# Designing a Minibinder Against an XdhC Family Protein

What does a binder do with a tryptophan in the middle of a strand? That is the most distinctive residue of the site we are looking at, on an XdhC family protein from Burkholderiaceae; the chain shown may be only one domain of it. Around it lie other strand residues, some greasy, some polar, some charged. Our binder is a 90-residue helical minibinder.

Target sequence: MEAWLGDLQQLLAHGESAVLVTVAHTDGSAPREAGTKMLVTRDTARHTIGGGHLEWKAIEIARHLLKDGAHVPHARRLERLALGPSLGQCCGGAVVLAFERLDVGDLGWITSLAKRVAAGAATVRSVSFGPSPGAPLLSEPEPAAARADCLLWETGGVSLMTETIAPYAFPVALFGAGHVGAE

Starting design: QDFEDLIELLEKALKKVEDPEVKTIFKAAIEFVKEVQKEFEKGTLTPYKYRAYIRIRRVLIPMLIQEAKKEVKKKRKKKSGKSDKDKKDQ

Folding the sequences together gives this model.
């Protein structure tokens, strides 16, 4: 189970709202790769997108979204942040962060995703950032595309983040095979 | 490879979709493929945009087509159920 997914499921099941922050895209040098996630609630932040001023800014944005988006179905935001001395980060890169305000209404797709991960099934999650967003779309990847990744594409005033969430079934299979072979 | 065939497929499938959320994603996918086609023909297509195109072609587009098929099946089930209940009202 992805750590952020389990934490998110628990938060929402207890009636707490959260913002899922995803590194949707990176240009140049960045602290973490695309697909990296952080969870922000009113009082806490879990996991990391690279630390430093980047995380401080992301938490600030996420908490504004928690408050301002309380009455907006699927409140979402994309923010492009230049990485440089003003953010206390190395260098001349940039990131695009995706912010998704989630509440108990999102448990359906989150539970479906958690079940697929537990069953060892890779899943593509597609999230739109436009005028009429709905729940994320969950789909099966092509068999050859079972690696984790995250891509952002933008056209015509609409942005779409697509990511493969891949389970880690490989270590269990190797341990089982190695254990049997050692006997 | 055949951008025109893919665009035509998506445009046909879009006509079958009524859910505004699915429509929005369909339209965005069509526009993206058109952009990729233009940039490919000009020789300006970046590696990042090419990877995104491959993901969309291999994963998102089949999923969108399946969603369009589900909407057609929903309409047929609704008509069948509605027809059973509304035969006198028609």
């Amino acid at each position: 189970m992805e750590a952020w997914l389990g934490d998110l499921q628990q938060l929402l099941a207890h009636g707490e709202s959260a913002v899922l922050v995803t590194v949707a895209h990176t240009d140049g040098s960045a602290p973490r790769e695309a697909g990296t996630k952080m969870l922000v609630t009113r009082d806490t932040a879990r996991h990391t997108i690279g630390g430093g001023h980047l995380e401080w800014k992301a938490i600030e944005i996420a908490r504004h979204l928690l408050k301002d988006g309380a009455h907006v179905p699927h409140a979402r935001r994309l923010e492009r942040l230049a990485l440089g001395p003003s953010l206390g980060q190395c260098c001349g890169g940039a990131v695009v962060l995706a912010f998704e305000r989630l509440d108990v209404g999102d448990l359906g797709w989150i539970t479906s995703l958690a079940k697929r991960v537990a069953a060892g099934a890779a899943t593509v999650r597609s999230v739109s950032f436009g005028p009429s967003p709905g729940a994320p779309l969950l789909s099966e990847p092509e068999p050859a595309a079972a690696r984790a990744d995250c891509l952002l594409w933008e056209t015509g005033g609409v942005s779409l983040m697509t990511e493969t969430i891949a389970p880690y079934a490989f270590p269990v299979a190797l341990f089982g095979a190695g254990h049997v072979g050692a006997e | 490879q055949d951008f025109e065939d893919l665009i035509e497929l998506l445009e046909k499938a879009l006509k079958k979709v009524e859910d505004p959320e699915v429509k929005t994603i369909f339209k965005a996918a069509i526009e993206f493929v058109k952009e990729v086609q233009k940039e490919f023909e000009k020789g300006t297509l970046t590696p990042y945009k090419y990877r995104a195109y491959i993901r969309i072609r291999r994963v998102l587009i089949p999923m969108l087509i399946q969603e369009a098929k589900k909407e057609v099946k929903k309409k047929r089930k609704k008509k069948s159920g509605k027809s059973d209940k509304d035969k006198k009202d028609q």

The tryptophan is W153, with L151 and T155 close by in the chain. Structures and outcomes alike are computed, not measured: each change in binding reflects how a structure prediction model scores that variant's interface. The model cannot place the starting design reliably on the target, so at first we cannot say what any binder residue touches. Each variant is compared with the incumbent, the best design so far, and replaces it only if it is predicted to do better.

## 1. I56K on helix 3

I56 is a greasy, branched residue on the binder's helix 3, with no dependable contact in the model. What happens if it becomes a lysine, long and positively charged?

The variant is predicted to bind worse, and the incumbent stays. K56 has no trustworthy placement either, so the contacts don't explain the drop; a charge replacing a greasy side chain is one plausible reason.

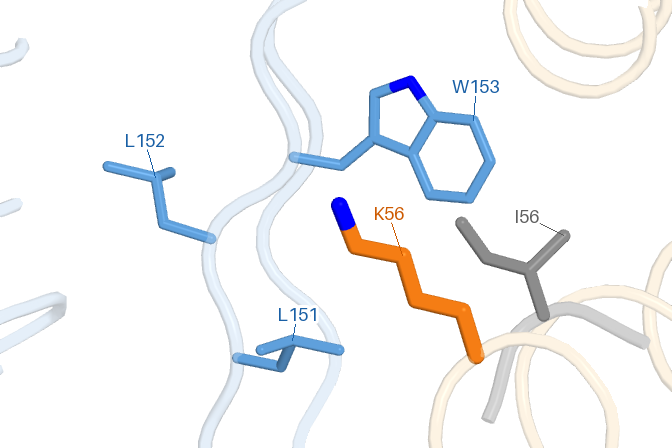
I56K, with the old side chain gray, the new one orange and target residues L151, L152 and W153 blue. The close-ups each come from a single predicted structure, whose polar contacts are dashed; the discussion ignores those that don't recur across predictions.

## 2. A28T on helix 2

A28 is a tiny side chain on the binder's helix 2, again without a reliable contact. Does T28, slightly larger and carrying a hydroxyl, help?

Predicted affinity decreases, so A28 is kept. The interface remains unresolved, and no contact accounts for the loss. Added size or polarity may be unwelcome here.

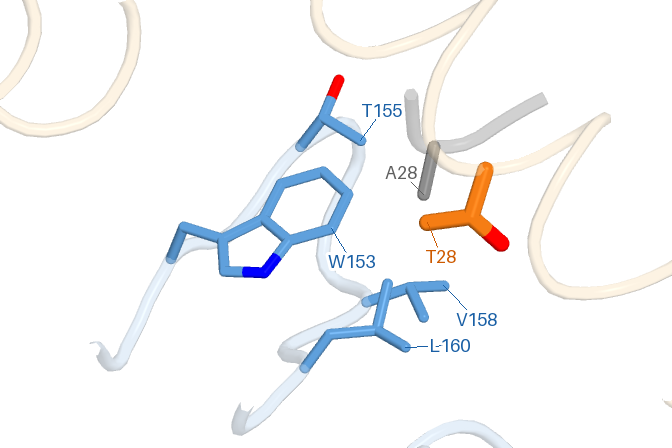
A28T, drawn with target residues W153, T155, V158 and L160.

## 3. L60A on helix 3

Now trim instead of adding. L60 sits one helical turn beyond I56, its contacts unknown. Can the binder spare it for an alanine?

In silico, the variant underperforms the incumbent, which stands. Alanine offers much less greasy surface, a likely cost, though no dependable contact shows where it is paid.

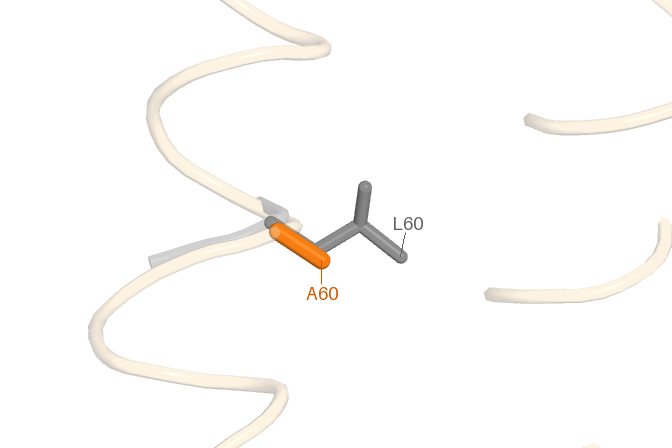
L60A, with the old binder laid onto the new pose; no target residue is close enough to be drawn.

## 4. I56M on helix 3

Back to I56, whose partners are still unknown. Suppose the replacement stays greasy but is unbranched and flexible: methionine?

It is also predicted to bind worse, and I56 remains. Keeping the position greasy isn't enough, then. Side-chain shape may matter too, but the model gives no reliable contact to prove it.

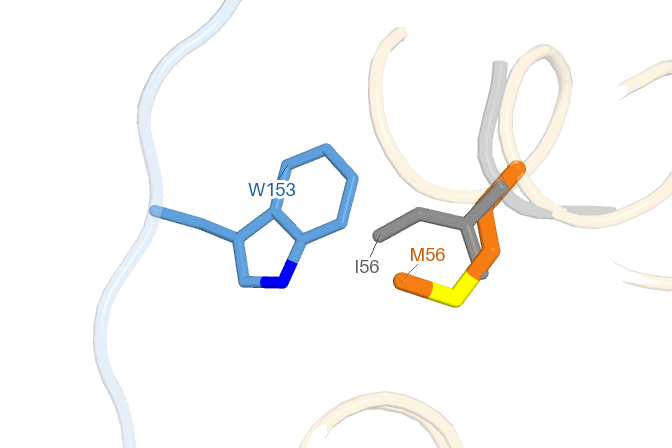
I56M, drawn beside target residue W153.

## 5. Y48R on helix 3

Y48, near the start of helix 3, has an aromatic ring with a hydroxyl, and no partner we can name yet. Would a positively charged arginine serve better?

No: predicted affinity decreases, and the tyrosine stays. The loss of the ring is a reasonable suspect, but with no settled interface it is only a suspect.

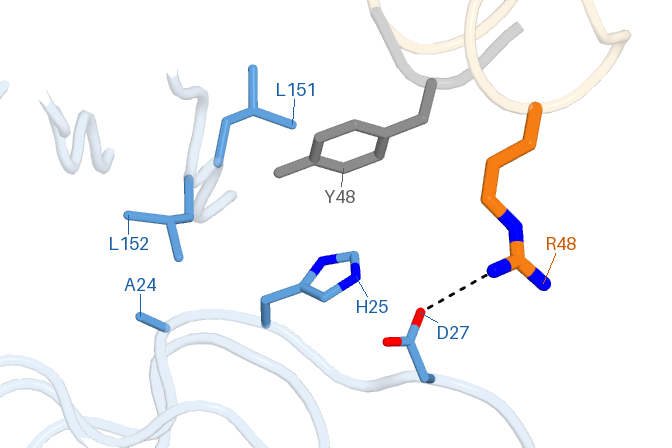
Y48R, with target residues A24, H25, D27, L151 and L152.

## 6. V59W on helix 3

V59 is a compact greasy residue whose contacts are also unresolved. What if it becomes tryptophan, the largest side chain of all?

The prediction hardly moves. The variant performs about the same as the incumbent, so V59 is retained. W59 has no dependable contact either, and nothing in the model explains why so large a change matters so little.

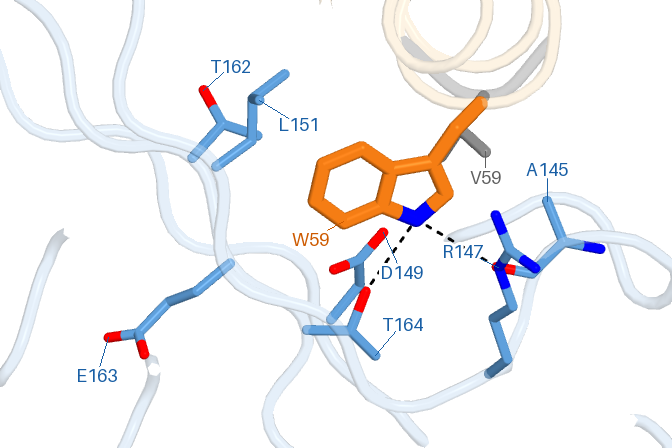
V59W, with the old binder laid onto the new pose and target residues A145, R147, D149, L151, T162, E163 and T164.

## 7. R55A on helix 3

R55 is long and positively charged, though the model shows no partner for it with any certainty. Is it dispensable? Alanine removes both the length and the charge.

The variant is predicted to bind worse, and R55 holds its place. Losing the charge may be what hurts, but no reliable contact confirms it.

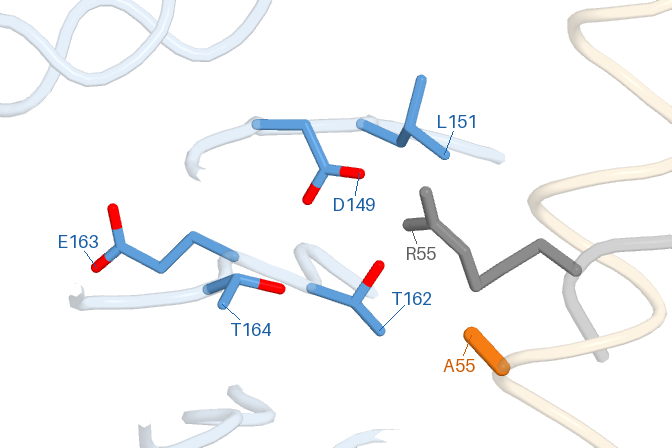
R55A, with target residues D149, L151, T162, E163 and T164.

## 8. Y48F on helix 3

Here is a finer question about Y48, its contacts still unknown. Phenylalanine keeps the ring and drops only the hydroxyl. Is the ring enough?

Apparently not: this variant also underperforms in silico, leaving the incumbent unchanged. The hydroxyl probably contributes something, yet the model doesn't show what.

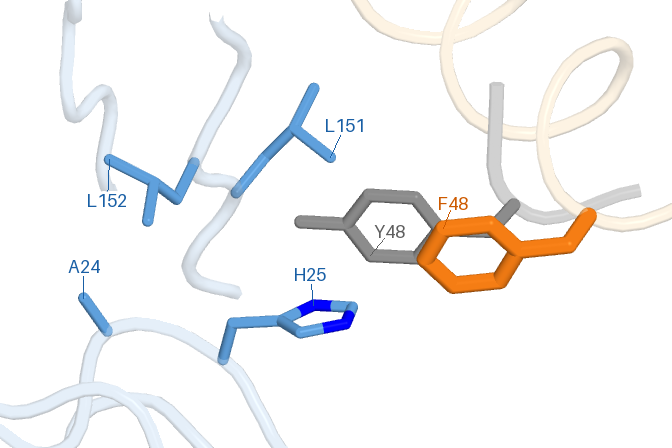
Y48F, with target residues A24, H25, L151 and L152.

## 9. Y48E on helix 3

And if the same tyrosine, still without a known partner, becomes a negatively charged glutamate?

Predicted affinity decreases once more, and Y48 stays. Arginine and glutamate carry opposite charges and both do worse, so the sign of the charge is unlikely to be the whole story. Both lack the ring.

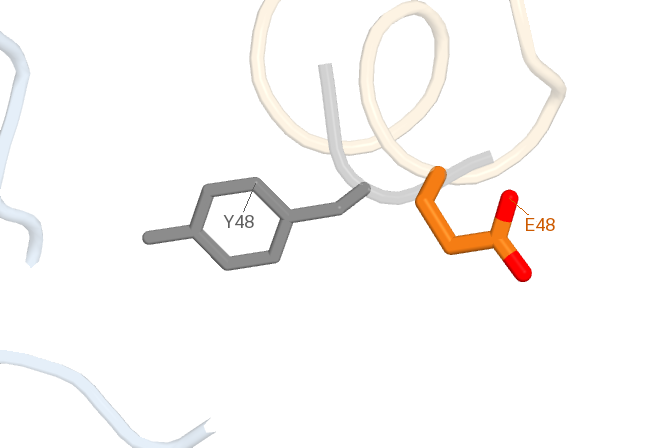
Y48E, with the old binder laid onto the new pose; no target residue is close enough to be drawn.

## 10. A28R on helix 2

Return to A28, small and without a resolved contact. Could a long, charged arginine reach something useful?

It is predicted to bind worse, so the incumbent is untouched. Threonine and arginine differ greatly, but both are larger and more polar than alanine, and either property could be the problem. The contacts can't separate them.

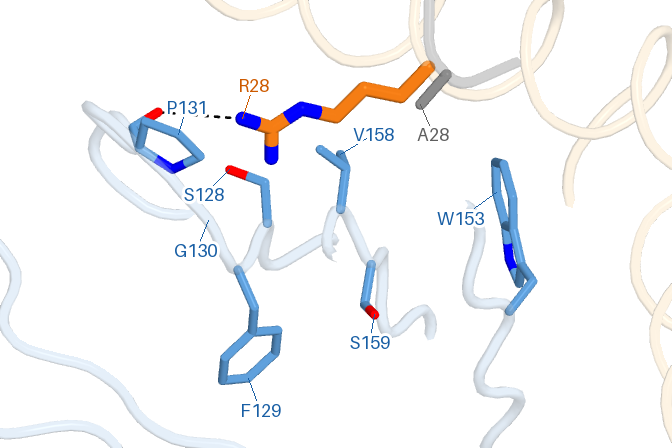
A28R, with target residues S128, F129, G130, P131, W153, V158 and S159.

## 11. L60D on helix 3

What does L60, its partners still unseen, lose if it becomes a short, negatively charged aspartate?

The variant underperforms the incumbent, and L60 is kept. Alanine and aspartate both give up leucine's greasy bulk, which fits both results, though neither variant has an interface clear enough to show it.

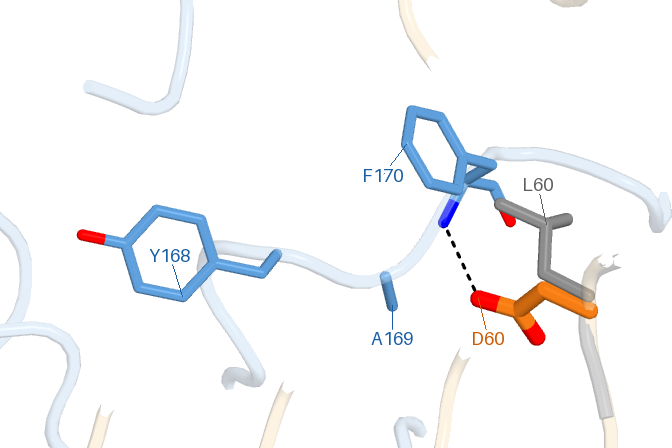
L60D, with the old binder laid onto the new pose and target residues Y168, A169 and F170.

## 12. E31M on helix 2

E31 carries a negative charge and, like the rest, has no dependable contact. What if it becomes methionine, flexible, greasy and uncharged?

Predicted affinity increases by a large margin, and this variant becomes the incumbent. The model now settles on an interface, in which M31 lies against the target's T155. Likely reason: a greasy side chain suits this contact better than a charged one.

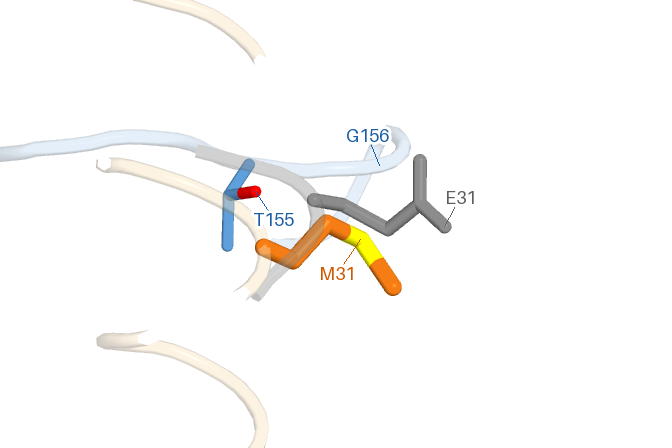
E31M, with target residues T155 and G156.

## 13. I56L on helix 3

With an interface in view, we can see what I56 does: it rests against L151 and W153. Leucine has the same atoms, branched one carbon further out. Is that close enough?

It is not. The variant is predicted to bind far worse, its interface is no longer reliably placed, and the incumbent stays. Lysine, methionine and leucine have now all lost to isoleucine, which suggests that both greasiness and the position of the branch count here.

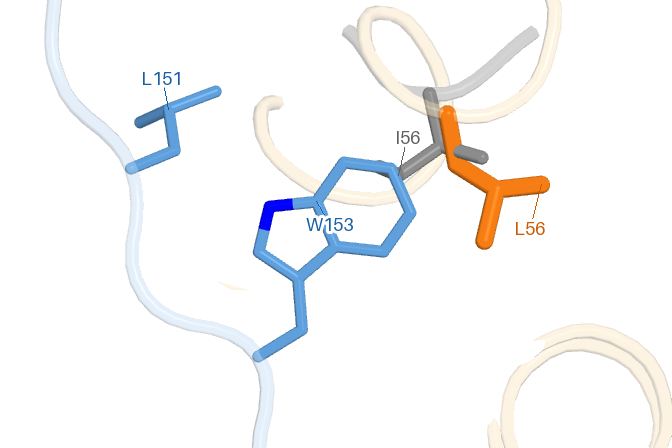
I56L, with target residues L151 and W153.

## 14. K77R on helix 3

K77 lies far along helix 3 and makes no lasting contact with the target. Does swapping one positive charge for another change anything?

Barely, if at all: the two designs are predicted to bind about equally well, and K77 remains. R77 finds no lasting contact either, so a neutral result is what we would expect.

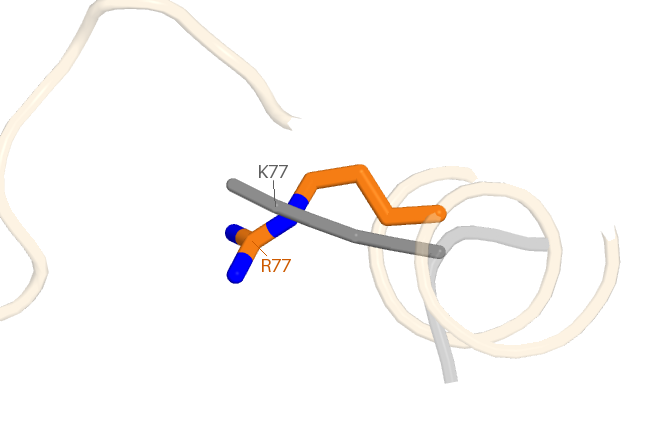
K77R, with the old binder laid onto the new pose; no target residue is close enough to be drawn.

## 15. M63V on helix 3

M63 touches four target residues: V124, S139, E140 and P141. Valine is shorter and branched. What does the interface do with less side chain?

It gains a great deal. The variant strongly outperforms the incumbent in silico and takes its place. V63 keeps V124 and S139 but gives up E140 and P141. Nearby, the side chain of Q66 now hydrogen-bonds to the backbone of E140, and E67 hydrogen-bonds to S139. Perhaps the smaller valine makes room for these polar neighbours.

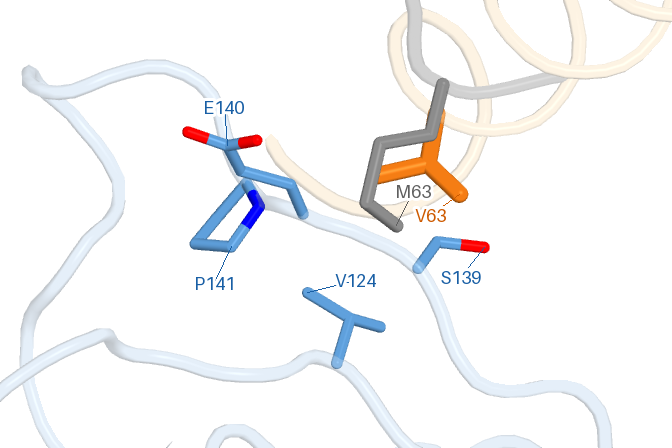
M63V, with target residues V124, S139, E140 and P141.

## 16. F32A on helix 2

F32 lies against W153 and T155, and its backbone hydrogen-bonds to T155. How much of this survives if the ring is cut back to alanine?

Very little: predicted affinity decreases sharply, and F32 stays. A32 still meets W153, but the binder shifts. V36, K49 and A52 move onto W153, while E21 loses A135, A28 loses W153, and E35 loses its hydrogen bond to the backbone of G156. The missing aromatic bulk probably lets the helix slip.

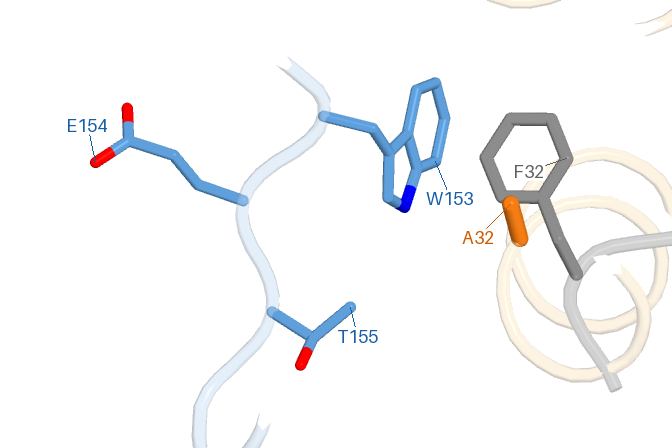
F32A, with target residues W153, E154 and T155.

## 17. F32M on helix 2

Perhaps F32, with its contacts to W153 and T155, needs only greasy bulk, not a ring. Would methionine do?

It too is predicted to bind far worse, and the incumbent stands. M32 touches W153, T155 and also L160, but the backbone hydrogen bond to T155 is gone and the pose shifts. A28 trades W153 and L160 for V158, and M31 leaves T155. E35 gains a hydrogen bond to W153 and V36 packs there, without rescuing the prediction. A flexible chain is probably a poor stand-in for a flat, rigid ring.

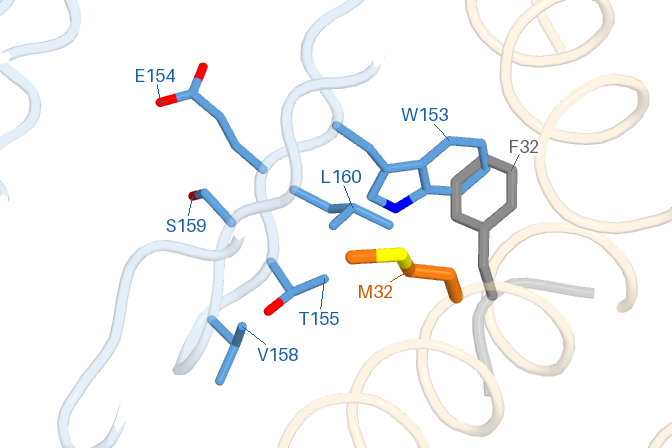
F32M, with target residues W153, E154, T155, V158, S159 and L160.

## 18. E21Y on helix 2

E21 rests on G134 and A135, in a loop of the target. Could a large aromatic tyrosine get more out of that loop?

Locally, yes: Y21 reaches P133, G134, A135 and L137, and hydrogen-bonds to the backbone of A135. Overall, the variant is predicted to bind far worse, and E21 is kept. The pose shifts; M31 picks up G156, but I25 loses S126, A28 loses L160, and F32 loses its backbone hydrogen bond to T155. The extra bulk probably displaces the helix.

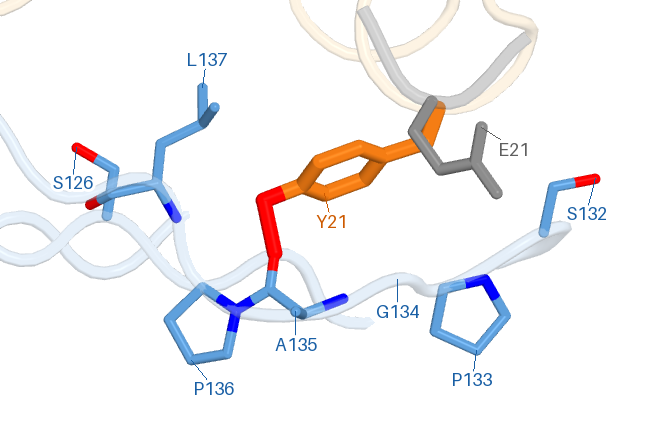
E21Y, with the old binder laid onto the new pose and target residues S126, S132, P133, G134, A135, P136 and L137.

## The design that remains

The overall best is the M63V variant, which also carries E31M. It is predicted to bind far better than the starting design, through an interface the model places with confidence.

Final design: QDFEDLIELLEKALKKVEDPEVKTIFKAAIMFVKEVQKEFEKGTLTPYKYRAYIRIRRVLIPVLIQEAKKEVKKKRKKKSGKSDKDKKDQ

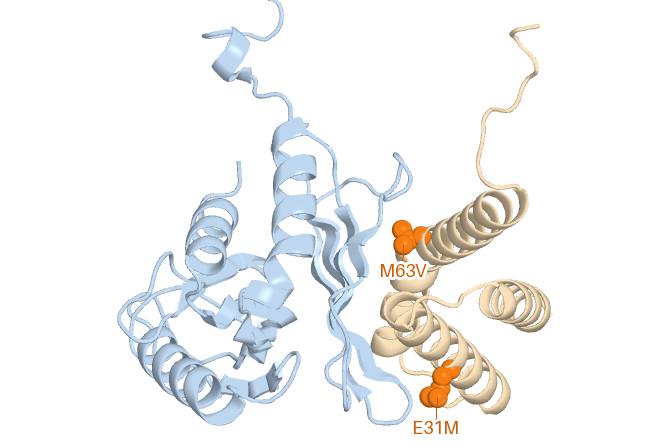
The whole final complex, target pale blue and binder pale orange, with side chains that differ from the start as orange spheres.

## What this target wants from a binder

What do the predictions favor? First, a close greasy fit around W153. On helix 2, they favor an aromatic ring at position 32 and a small alanine at 28, which touches W153 and L160. On helix 3, they favor isoleucine at 56, against L151 and W153, and leucine at 60, against W153 and T162. At 31, by T155, greasy methionine is preferred to glutamate.

Next, modest size at the edges. Valine at 63 is favored over methionine, beside V124 and S139, with Q66 and E67 hydrogen-bonding nearby. Glutamate at 21 is favored over tyrosine, whose extra contacts come with a shifted pose.

Finally, well-placed polarity. R55 forms a salt bridge with D149, which may explain why alanine does worse there. Y48 lies against H25, and the predictions favor keeping both its ring and its hydroxyl. E35 hydrogen-bonds to T155 and to the backbone of G156, but no variant tests it directly.

Avoid charge at 56, bulk or added polarity at 28, and any trimming of 60 or 32. Hold the lessons for 28, 48, 55 and 60 more loosely: those variants were judged before the model had a reliable interface, so linking them to the final contacts is an inference. Position 59 tolerated tryptophan under the same limits. And don't judge a mutation by its own new contacts alone: F32M and E21Y both gain some, and both are predicted to bind far worse.